The target was an HPr family phosphocarrier protein from Brevibacillus. Its site combined two helical stretches, one carrying P17 and R21 and the other R48, L49 and F52, with the loop around F55 and K58 and a neighboring turn at Q39.

Target sequence: MRMKKRLSITLRRALEPERMRNIVAKANQFDSYILIEHQNVQINAKSRLSTFGFFGAKQGETIVISAAGADAEEALEDLRSFLASE

Starting binder: SKKQLAATYANIDRAFGGRKGELATDDEKIVFSEVLDDAEKKIKSYPDHPDAKKDMKRVKNLKKKLSDGSLSGYKLAKRIAYLIRRVTAYDQ

Predicted structure:
């Protein structure tokens, strides 16, 4: 049985390199498979290299985060809380 | 995938807009430099991969072009996106 959850986030500020590194670090704290989607680009949130696919993501744009696994809900809440911080 | 790379190219195209002939900004240079370093580390962790030697040459060439300003930020971003697609496939 797979737990799969999704949520949509509007970026409050650009995804600067340090923010992307922190997202990757947080995603790696969870066992779930985590994807981030922006404008038809999907990336593995646990791969720093894959995050280059979000080059140019700006304030006001929407990303969708999805997670599948036993800790998916916790992973999504942690990432949502981080992205909501200023 | 080929569809995801095309979407990444479209995003890069939008991000640069009318700046496609301009050098990378200071913030863009930071992003490009960090990603190339990460790609280098990834390639070094797969020394037996058949493309590792070729992809390492790509990293070194792109680092040189970033350093000497011989490519626009737009062209650098596209070439880096292609390199990342190749290198992330090593795990497959």
């Amino acid at each position: 049985m797979r737990m799969k959850k999704r949520l949509s986030i509007t970026l409050r500020r650009a995804l600067e390199p340090e923010r992307m590194r922190n997202i990757v670090a947080k995603a790696n704290q969870f066992d779930s498979y985590i994807l981030i989607e922006h404008q038809n680009v999907q990336i593995n949130a646990k791969s720093r290299l894959s995050t280059f696919g979000f080059f140019g993501a700006k304030q006001g744009e929407t990303i969708v985060i999805s997670a599948a696994g036993a800790d998916a809900e916790e992973a999504l809440e942690d990432l949502r809380s981080f992205l909501a911080s200023e | 995938s080929k569809k995801q790379l095309a979407a990444t190219y479209a995003n890069i195209d939008r991000a640069f807009g009318g700046r496609k002939g301009e050098l990378a900004t200071d913030d863009e240079k930071i992003v490009f430099s960090e990603v190339l370093d990460d790609a280098e580390k990834k390639i070094k962790s797969y020394p037996d991969h058949p493309d590792a030697k070729k992809d390492m040459k790509r990293v070194k060439n792109l680092k040189k072009k970033l350093s000497d300003g011989s490519l626009s930020g737009y062209k650098l971003a596209k070439r880096i996106a292609y390199l990342i697609r190749r290198v992330t496939a090593y795990d497959q």

The binder met this site with helices 1, 2 and 4. Each mutant was built on the best design up to that point, the working design, and compared with it. All structures and binding outcomes described here came from computation, not from measurement.

The first mutant changed R to K at binder position 14, in helix 1, and the predicted effect was neutral. The arginine had hydrogen-bonded to target Q39, which the shorter lysine only grazed, so that bond appeared to be worth little. The starting binder remained the working design.

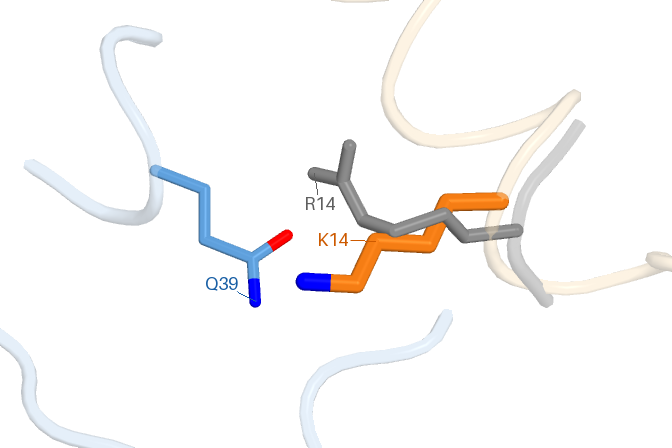
R to K at position 14 beside target Q39, with the old side chain gray, the new one orange and target residues blue. Only one of the repeated predictions is pictured each time, with dashes for its possible hydrogen bonds; the text counts only contacts that most of the models share.

Changing F to Y at position 16, also in helix 1, was computed to be favorable, and the mutation was kept. Both rings packed against target F55, so the differences lay elsewhere. Binder N11 gained contact with target G56, and binder I30 and V31 with target R21, while binder Q4, R14 and T88 lost their contacts with target Q42, Q39 and L49, respectively. The added hydroxyl may have favored a somewhat different seating of the binder.

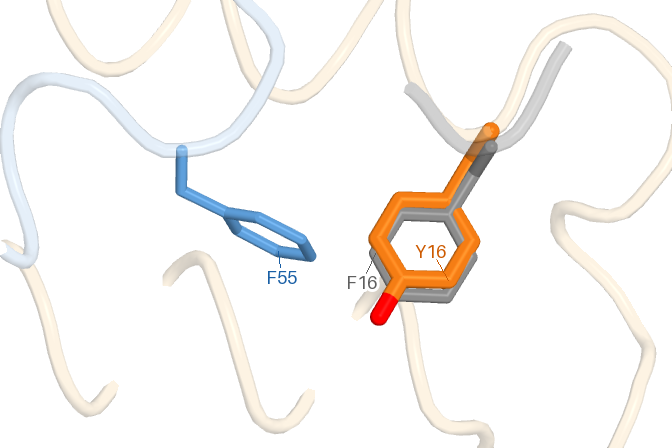
F to Y at position 16 with target F55, the two designs overlaid.

R to K at position 14 was then tried on this new background, where its predicted effect was negative. Here the arginine formed a salt bridge with target E61 and packed along target K58, despite their like charges. Lysine kept the bridge but lost the packing, which may have been the cost. It was not kept.

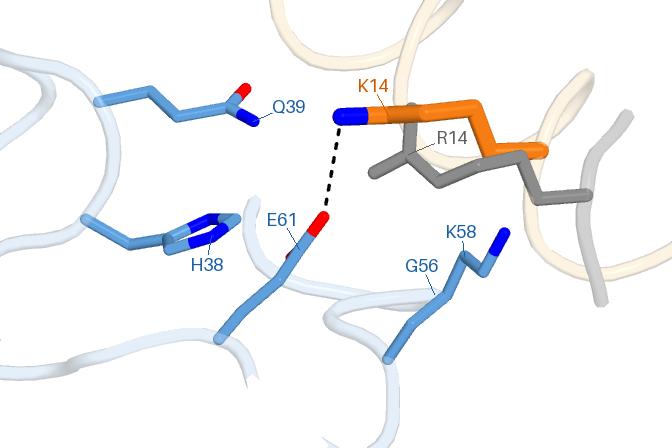
R to K at position 14 among target H38, Q39, G56, K58 and E61.

The next mutant combined N to G at position 11 with R to H at position 14, and was computed to be unfavorable. Binder N11 had hydrogen-bonded to the backbone of target G53 and rested on G56, which glycine hardly reached. Histidine packed on target K58 and made a backbone hydrogen bond with it, but gave up the bridge to E61. Binder A77 also left target F55. Either mutation could have been responsible, and glycine tends to destabilize a helix besides.

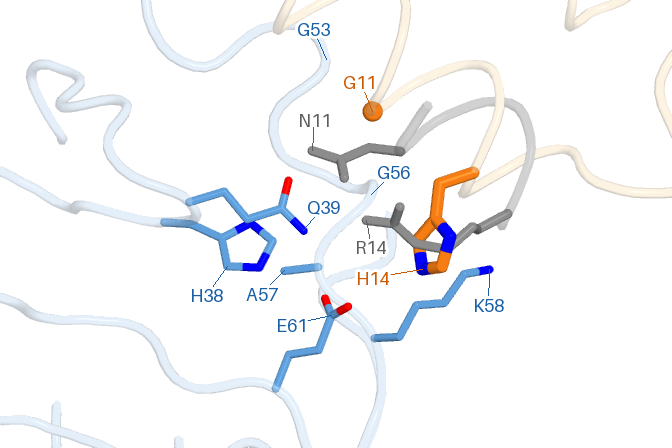
N to G at position 11 and R to H at position 14, near target G53, G56, K58 and E61.

For A to L at position 7, in helix 1, the predicted effect was positive. Alanine had scarcely reached target Q39, whereas leucine packed against it. The longer nonpolar side chain presumably covered surface that a methyl group had left open. L7 joined the working design.

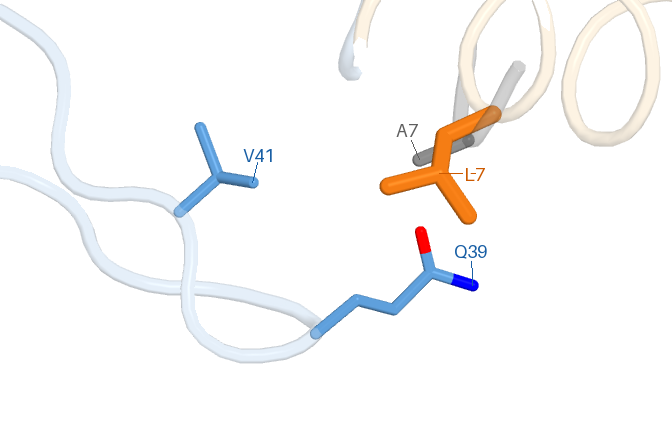
A to L at position 7, next to target Q39 and V41.

T to E at position 88, in helix 4, was computed to make no real difference. Threonine had no consistent partner, while glutamate packed on target L49 and hydrogen-bonded to S50. Binder E28 meanwhile lost contact with target P17, perhaps offsetting the gain. The working design stayed as it was.

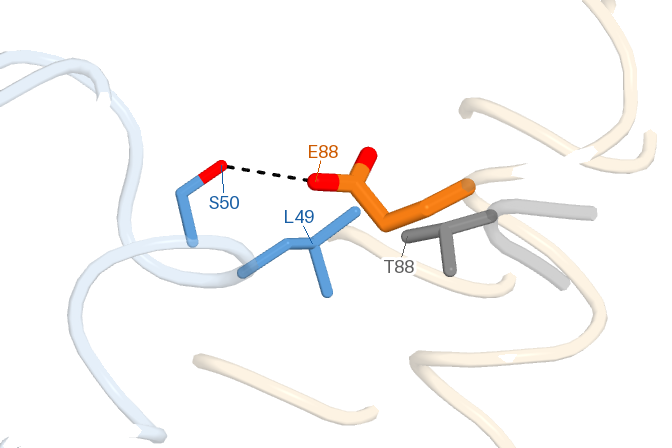
T to E at position 88, with target L49 and S50.

Two mutations in helix 2, E to A at position 28 and E to R at position 34, together had a strongly negative predicted effect. Binder E28 had rested on target P17, and binder E34 had lain against target R21 and R48, forming a salt bridge with R21. The mutant could not be placed on the target reliably, so there were no new contacts to read. Putting a positive charge between two arginines was a plausible cause, though the loss of E28 could have contributed.

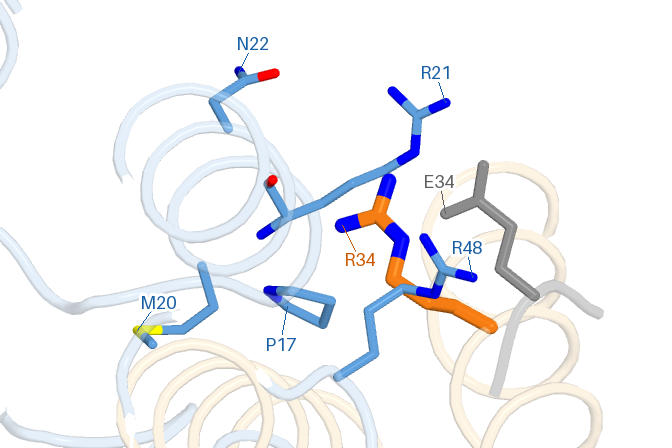
E to R at position 34 in an overlay of the two designs, with target P17, R21 and R48.

R to I at position 14, paired with A to S at position 39 in helix 2, was computed to be unfavorable. Isoleucine packed on target K58 but could not replace the salt bridge to E61. Binder residue 39 stayed at the fringe of target L49 as either alanine or serine. The lost charge pair was the more visible change, but serine might also have weakened the helix.

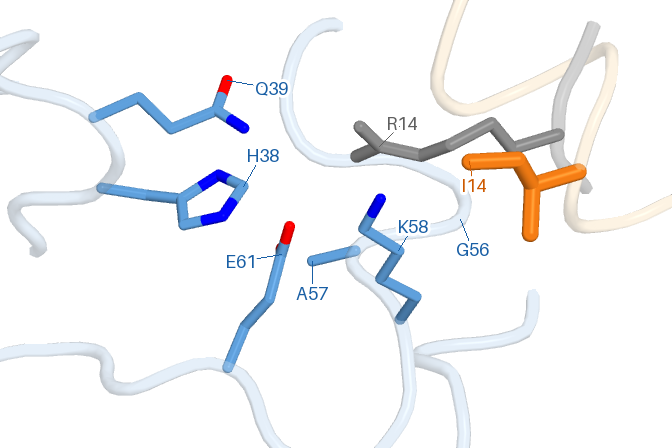
R to I at position 14, facing target Q39, K58 and E61.

E to A at position 28 returned, now with E to K at position 34, and the result was computed to be highly unfavorable. Again no dependable binding arrangement emerged. Lysine, like arginine, would have replaced the attraction to target R21 with repulsion. Since both mutants also carried A28, however, the charge reversal was not tested alone.

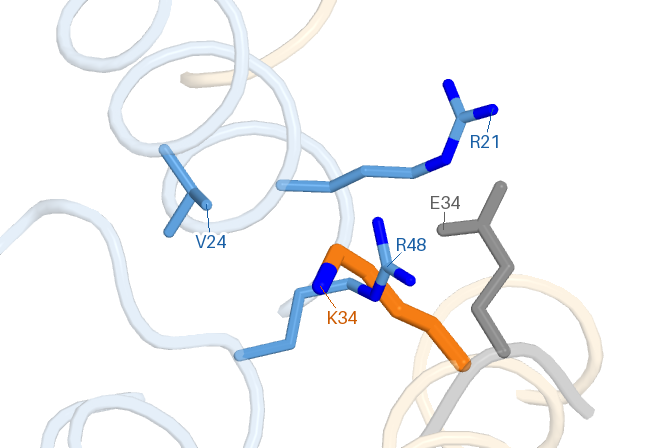
E to K at position 34 near target R21, V24 and R48, the two designs overlaid.

With R to M at position 14 and I to L at position 30, in helix 2, the predicted effect was negative. Methionine lost the bridge to target E61 and only brushed K58, while leucine packed on target R21 as isoleucine had. Binder V31 gained contact with target F52, and binder I12 lost it with F55. Histidine, isoleucine and methionine at 14 had now all appeared in poorer mutants, suggesting a preference for positive charge, although each came with a second mutation.

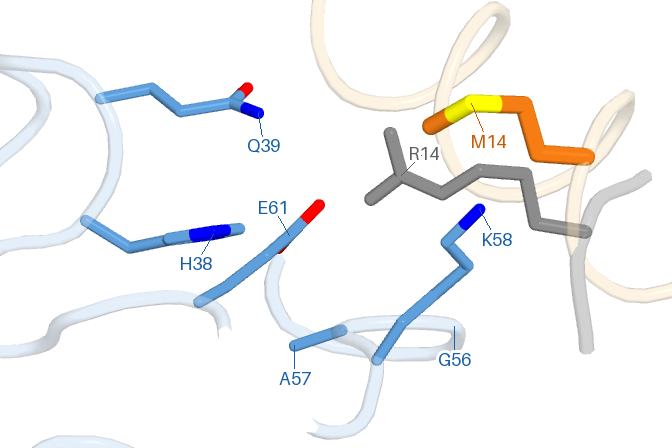
R to M at position 14, with target Q39, K58 and E61.

Y to W at position 16 had an essentially neutral predicted effect and was set aside. Tryptophan packed on target F55 just as tyrosine did, and binder V31 picked up target F52. The position evidently had room for a larger ring but drew no clear benefit from it.

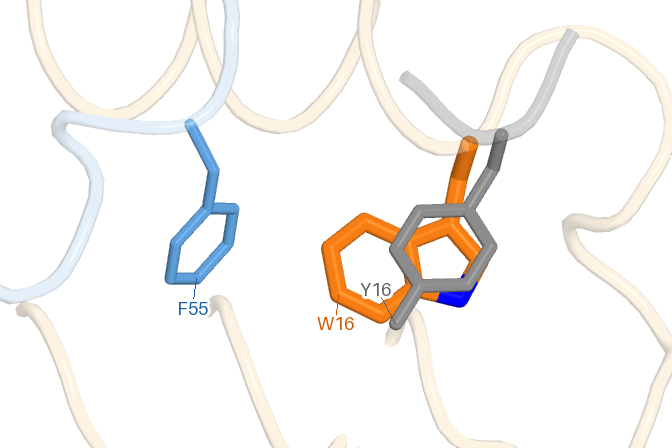
Y to W at position 16 against target F55.

A mutant with F to L at position 32, in helix 2, and I to F at position 84, in helix 4, was computed to be very unfavorable. Both original residues had packed on target F52, and binder I84 on L49 as well. No trustworthy model of the complex resulted. Shrinking one side chain and enlarging the other kept the patch nonpolar but probably spoiled its shape, or the packing between the binder's own helices.

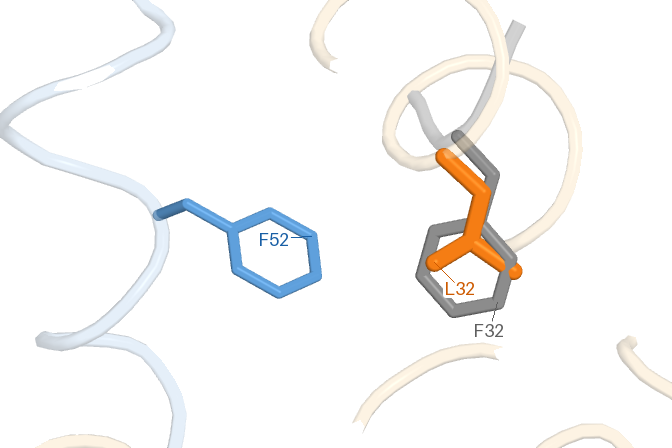
F to L at position 32 with target F52, in an overlay of the two designs.

I to M at position 30 together with E to Y at position 34 gave a large negative predicted effect. Methionine lay on target P17, where isoleucine had touched R21. Tyrosine still packed on target R21 and R48, but without a salt bridge. Helix 1 shifted too, gaining contacts around target Q39, N40 and Q42 and losing some at G53 and F55. All three mutants lacking binder E34 had fared badly, and this one retained E28, strengthening the inference that the acid at 34 mattered.

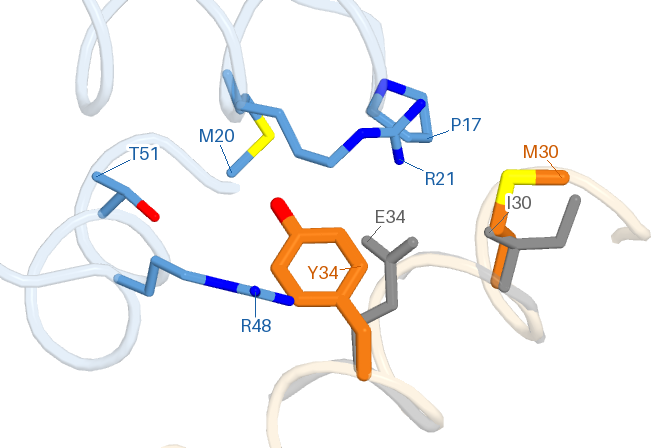
I to M at position 30 and E to Y at position 34, overlaid on the earlier design, with target P17, R21 and R48.

Next came V to F at position 31, in helix 2, with T to E at position 88. The pair was computed to be favorable, and both were carried forward. Valine had touched target P17 and R21; phenylalanine kept those and also reached M20, F52 and F55, spanning both helical stretches of the site. Binder E88 hydrogen-bonded to target S50, and binder A15 and F32 gained contacts with target G56 and F55, respectively. Because E88 alone had been neutral on the same background, the ring filling this hydrophobic hollow was the likely source of the gain.

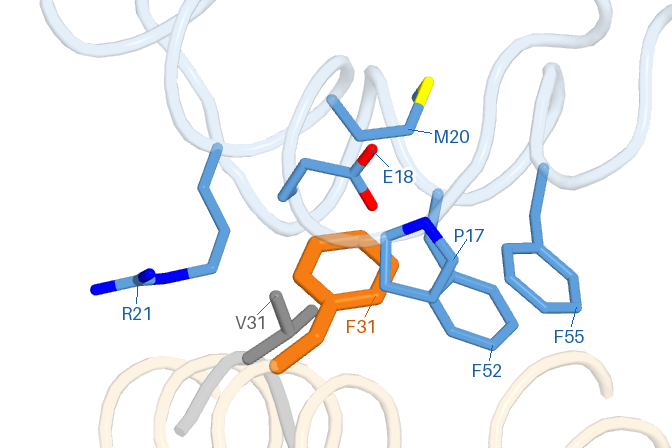
V to F at position 31 among target P17, M20, R21, F52 and F55.

Y to Q at position 9, in helix 1, accompanied another try of R to K at position 14. The predicted effect was positive, and both entered the working design. Neither residue at 9 contacted the target consistently. Lysine retained the bridge to target E61 and the packing on K58, and added a backbone hydrogen bond with K58. Binder L7 gained target H38 and V41, while a few contacts went, including the hydrogen bond from binder T8 to the target G53 backbone. Lysine had earlier been neutral and then unfavorable, so its value may have depended on its surroundings, or Q9 may have helped indirectly.

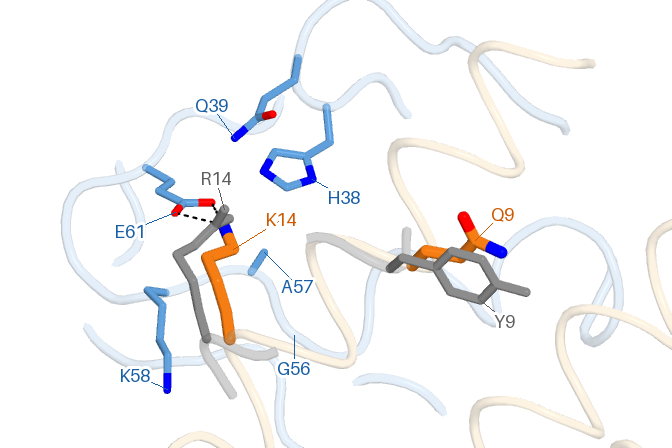
Y to Q at position 9 and R to K at position 14, with target G56, K58 and E61.

T to L at position 8, in helix 1, was computed to be strongly unfavorable. Threonine had packed on target F52 and G53; leucine kept G53 but traded F52 for V41. Binder L7 came away from target H38 and Q39, and binder Q4 moved from the backbone of target S50 to those of N40 and Q42. Leucine was probably too bulky for so close an approach and displaced the helix.

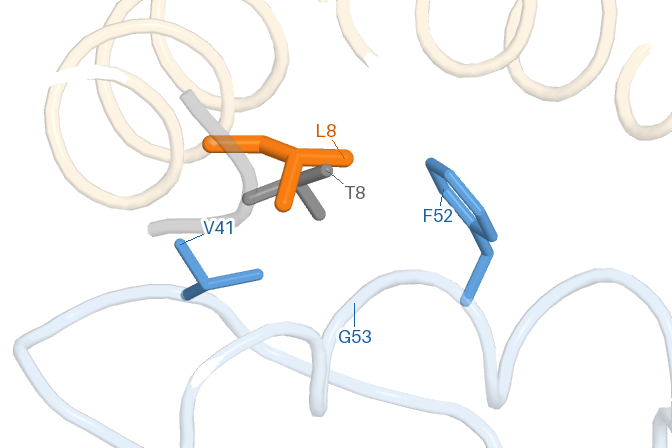
T to L at position 8 beside target V41, F52 and G53, the two designs overlaid.

For T to A at position 8 combined with A to Y at position 15, both in helix 1, the predicted effect was positive, and the two were kept. Alanine still sat on target G53, though no longer on F52. At 15, where alanine had touched only target F55, tyrosine spread across E16, F55 and G56. Binder E28, K42 and A81 regained target P17, L49 and F52, respectively, and binder Q4 lost its bond to target S50. A small residue against the glycine and a broad ring over the loop both made chemical sense, but their contributions could not be separated.

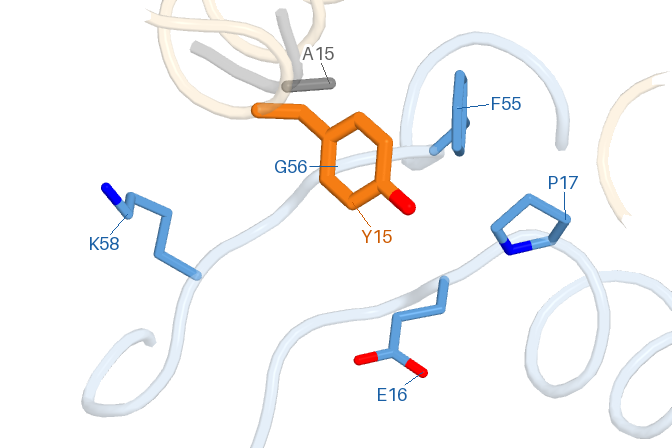
A to Y at position 15, with target E16, P17, F55, G56 and K58.

That mutant was the best design of the run. It carried L7, A8, Q9, K14, Y15, Y16, F31 and E88, its interface was modelled with confidence, and its predicted binding was far better than that of the starting binder.

Final binder: SKKQLALAQANIDKYYGGRKGELATDDEKIFFSEVLDDAEKKIKSYPDHPDAKKDMKRVKNLKKKLSDGSLSGYKLAKRIAYLIRRVEAYDQ

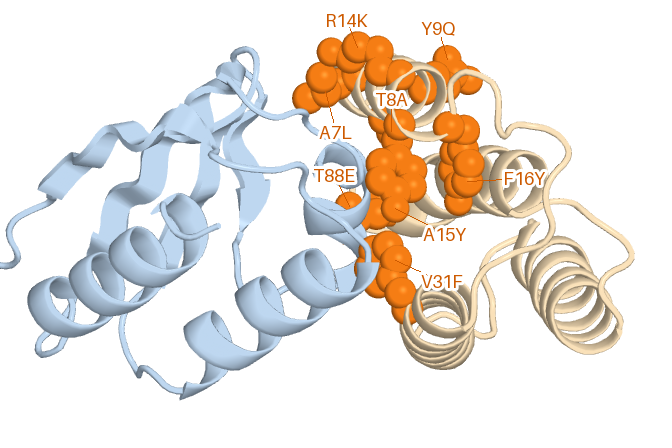
The final complex, with the target pale blue, the binder pale orange and the side chains that differ from the start as orange spheres.

Above all, the predictions favored a closely fitted hydrophobic surface around target L49, F52 and F55. Binder F32, V35, I80, A81 and I84 enclosed F52, and an aromatic ring at binder position 31 linked that patch to target P17, M20 and R21. Tyrosines at binder positions 15 and 16 covered target F55. Further along helix 1, the favored designs had leucine at 7 against target Q39 and V41, a small residue at 8 over target G53, and asparagine at 11 bonding to that glycine's backbone.

Around the rim, the predictions favored complementary charge: acids at binder positions 34 and 38 for target R21 and R48 and, less firmly, lysine or arginine at binder position 14 near target E61. The changes to avoid, judging partly from paired mutations, were removing or reversing the charge at 34, placing an uncharged residue at 14, adding bulk at 8, and reshaping positions 32 and 84 together where they met target F52.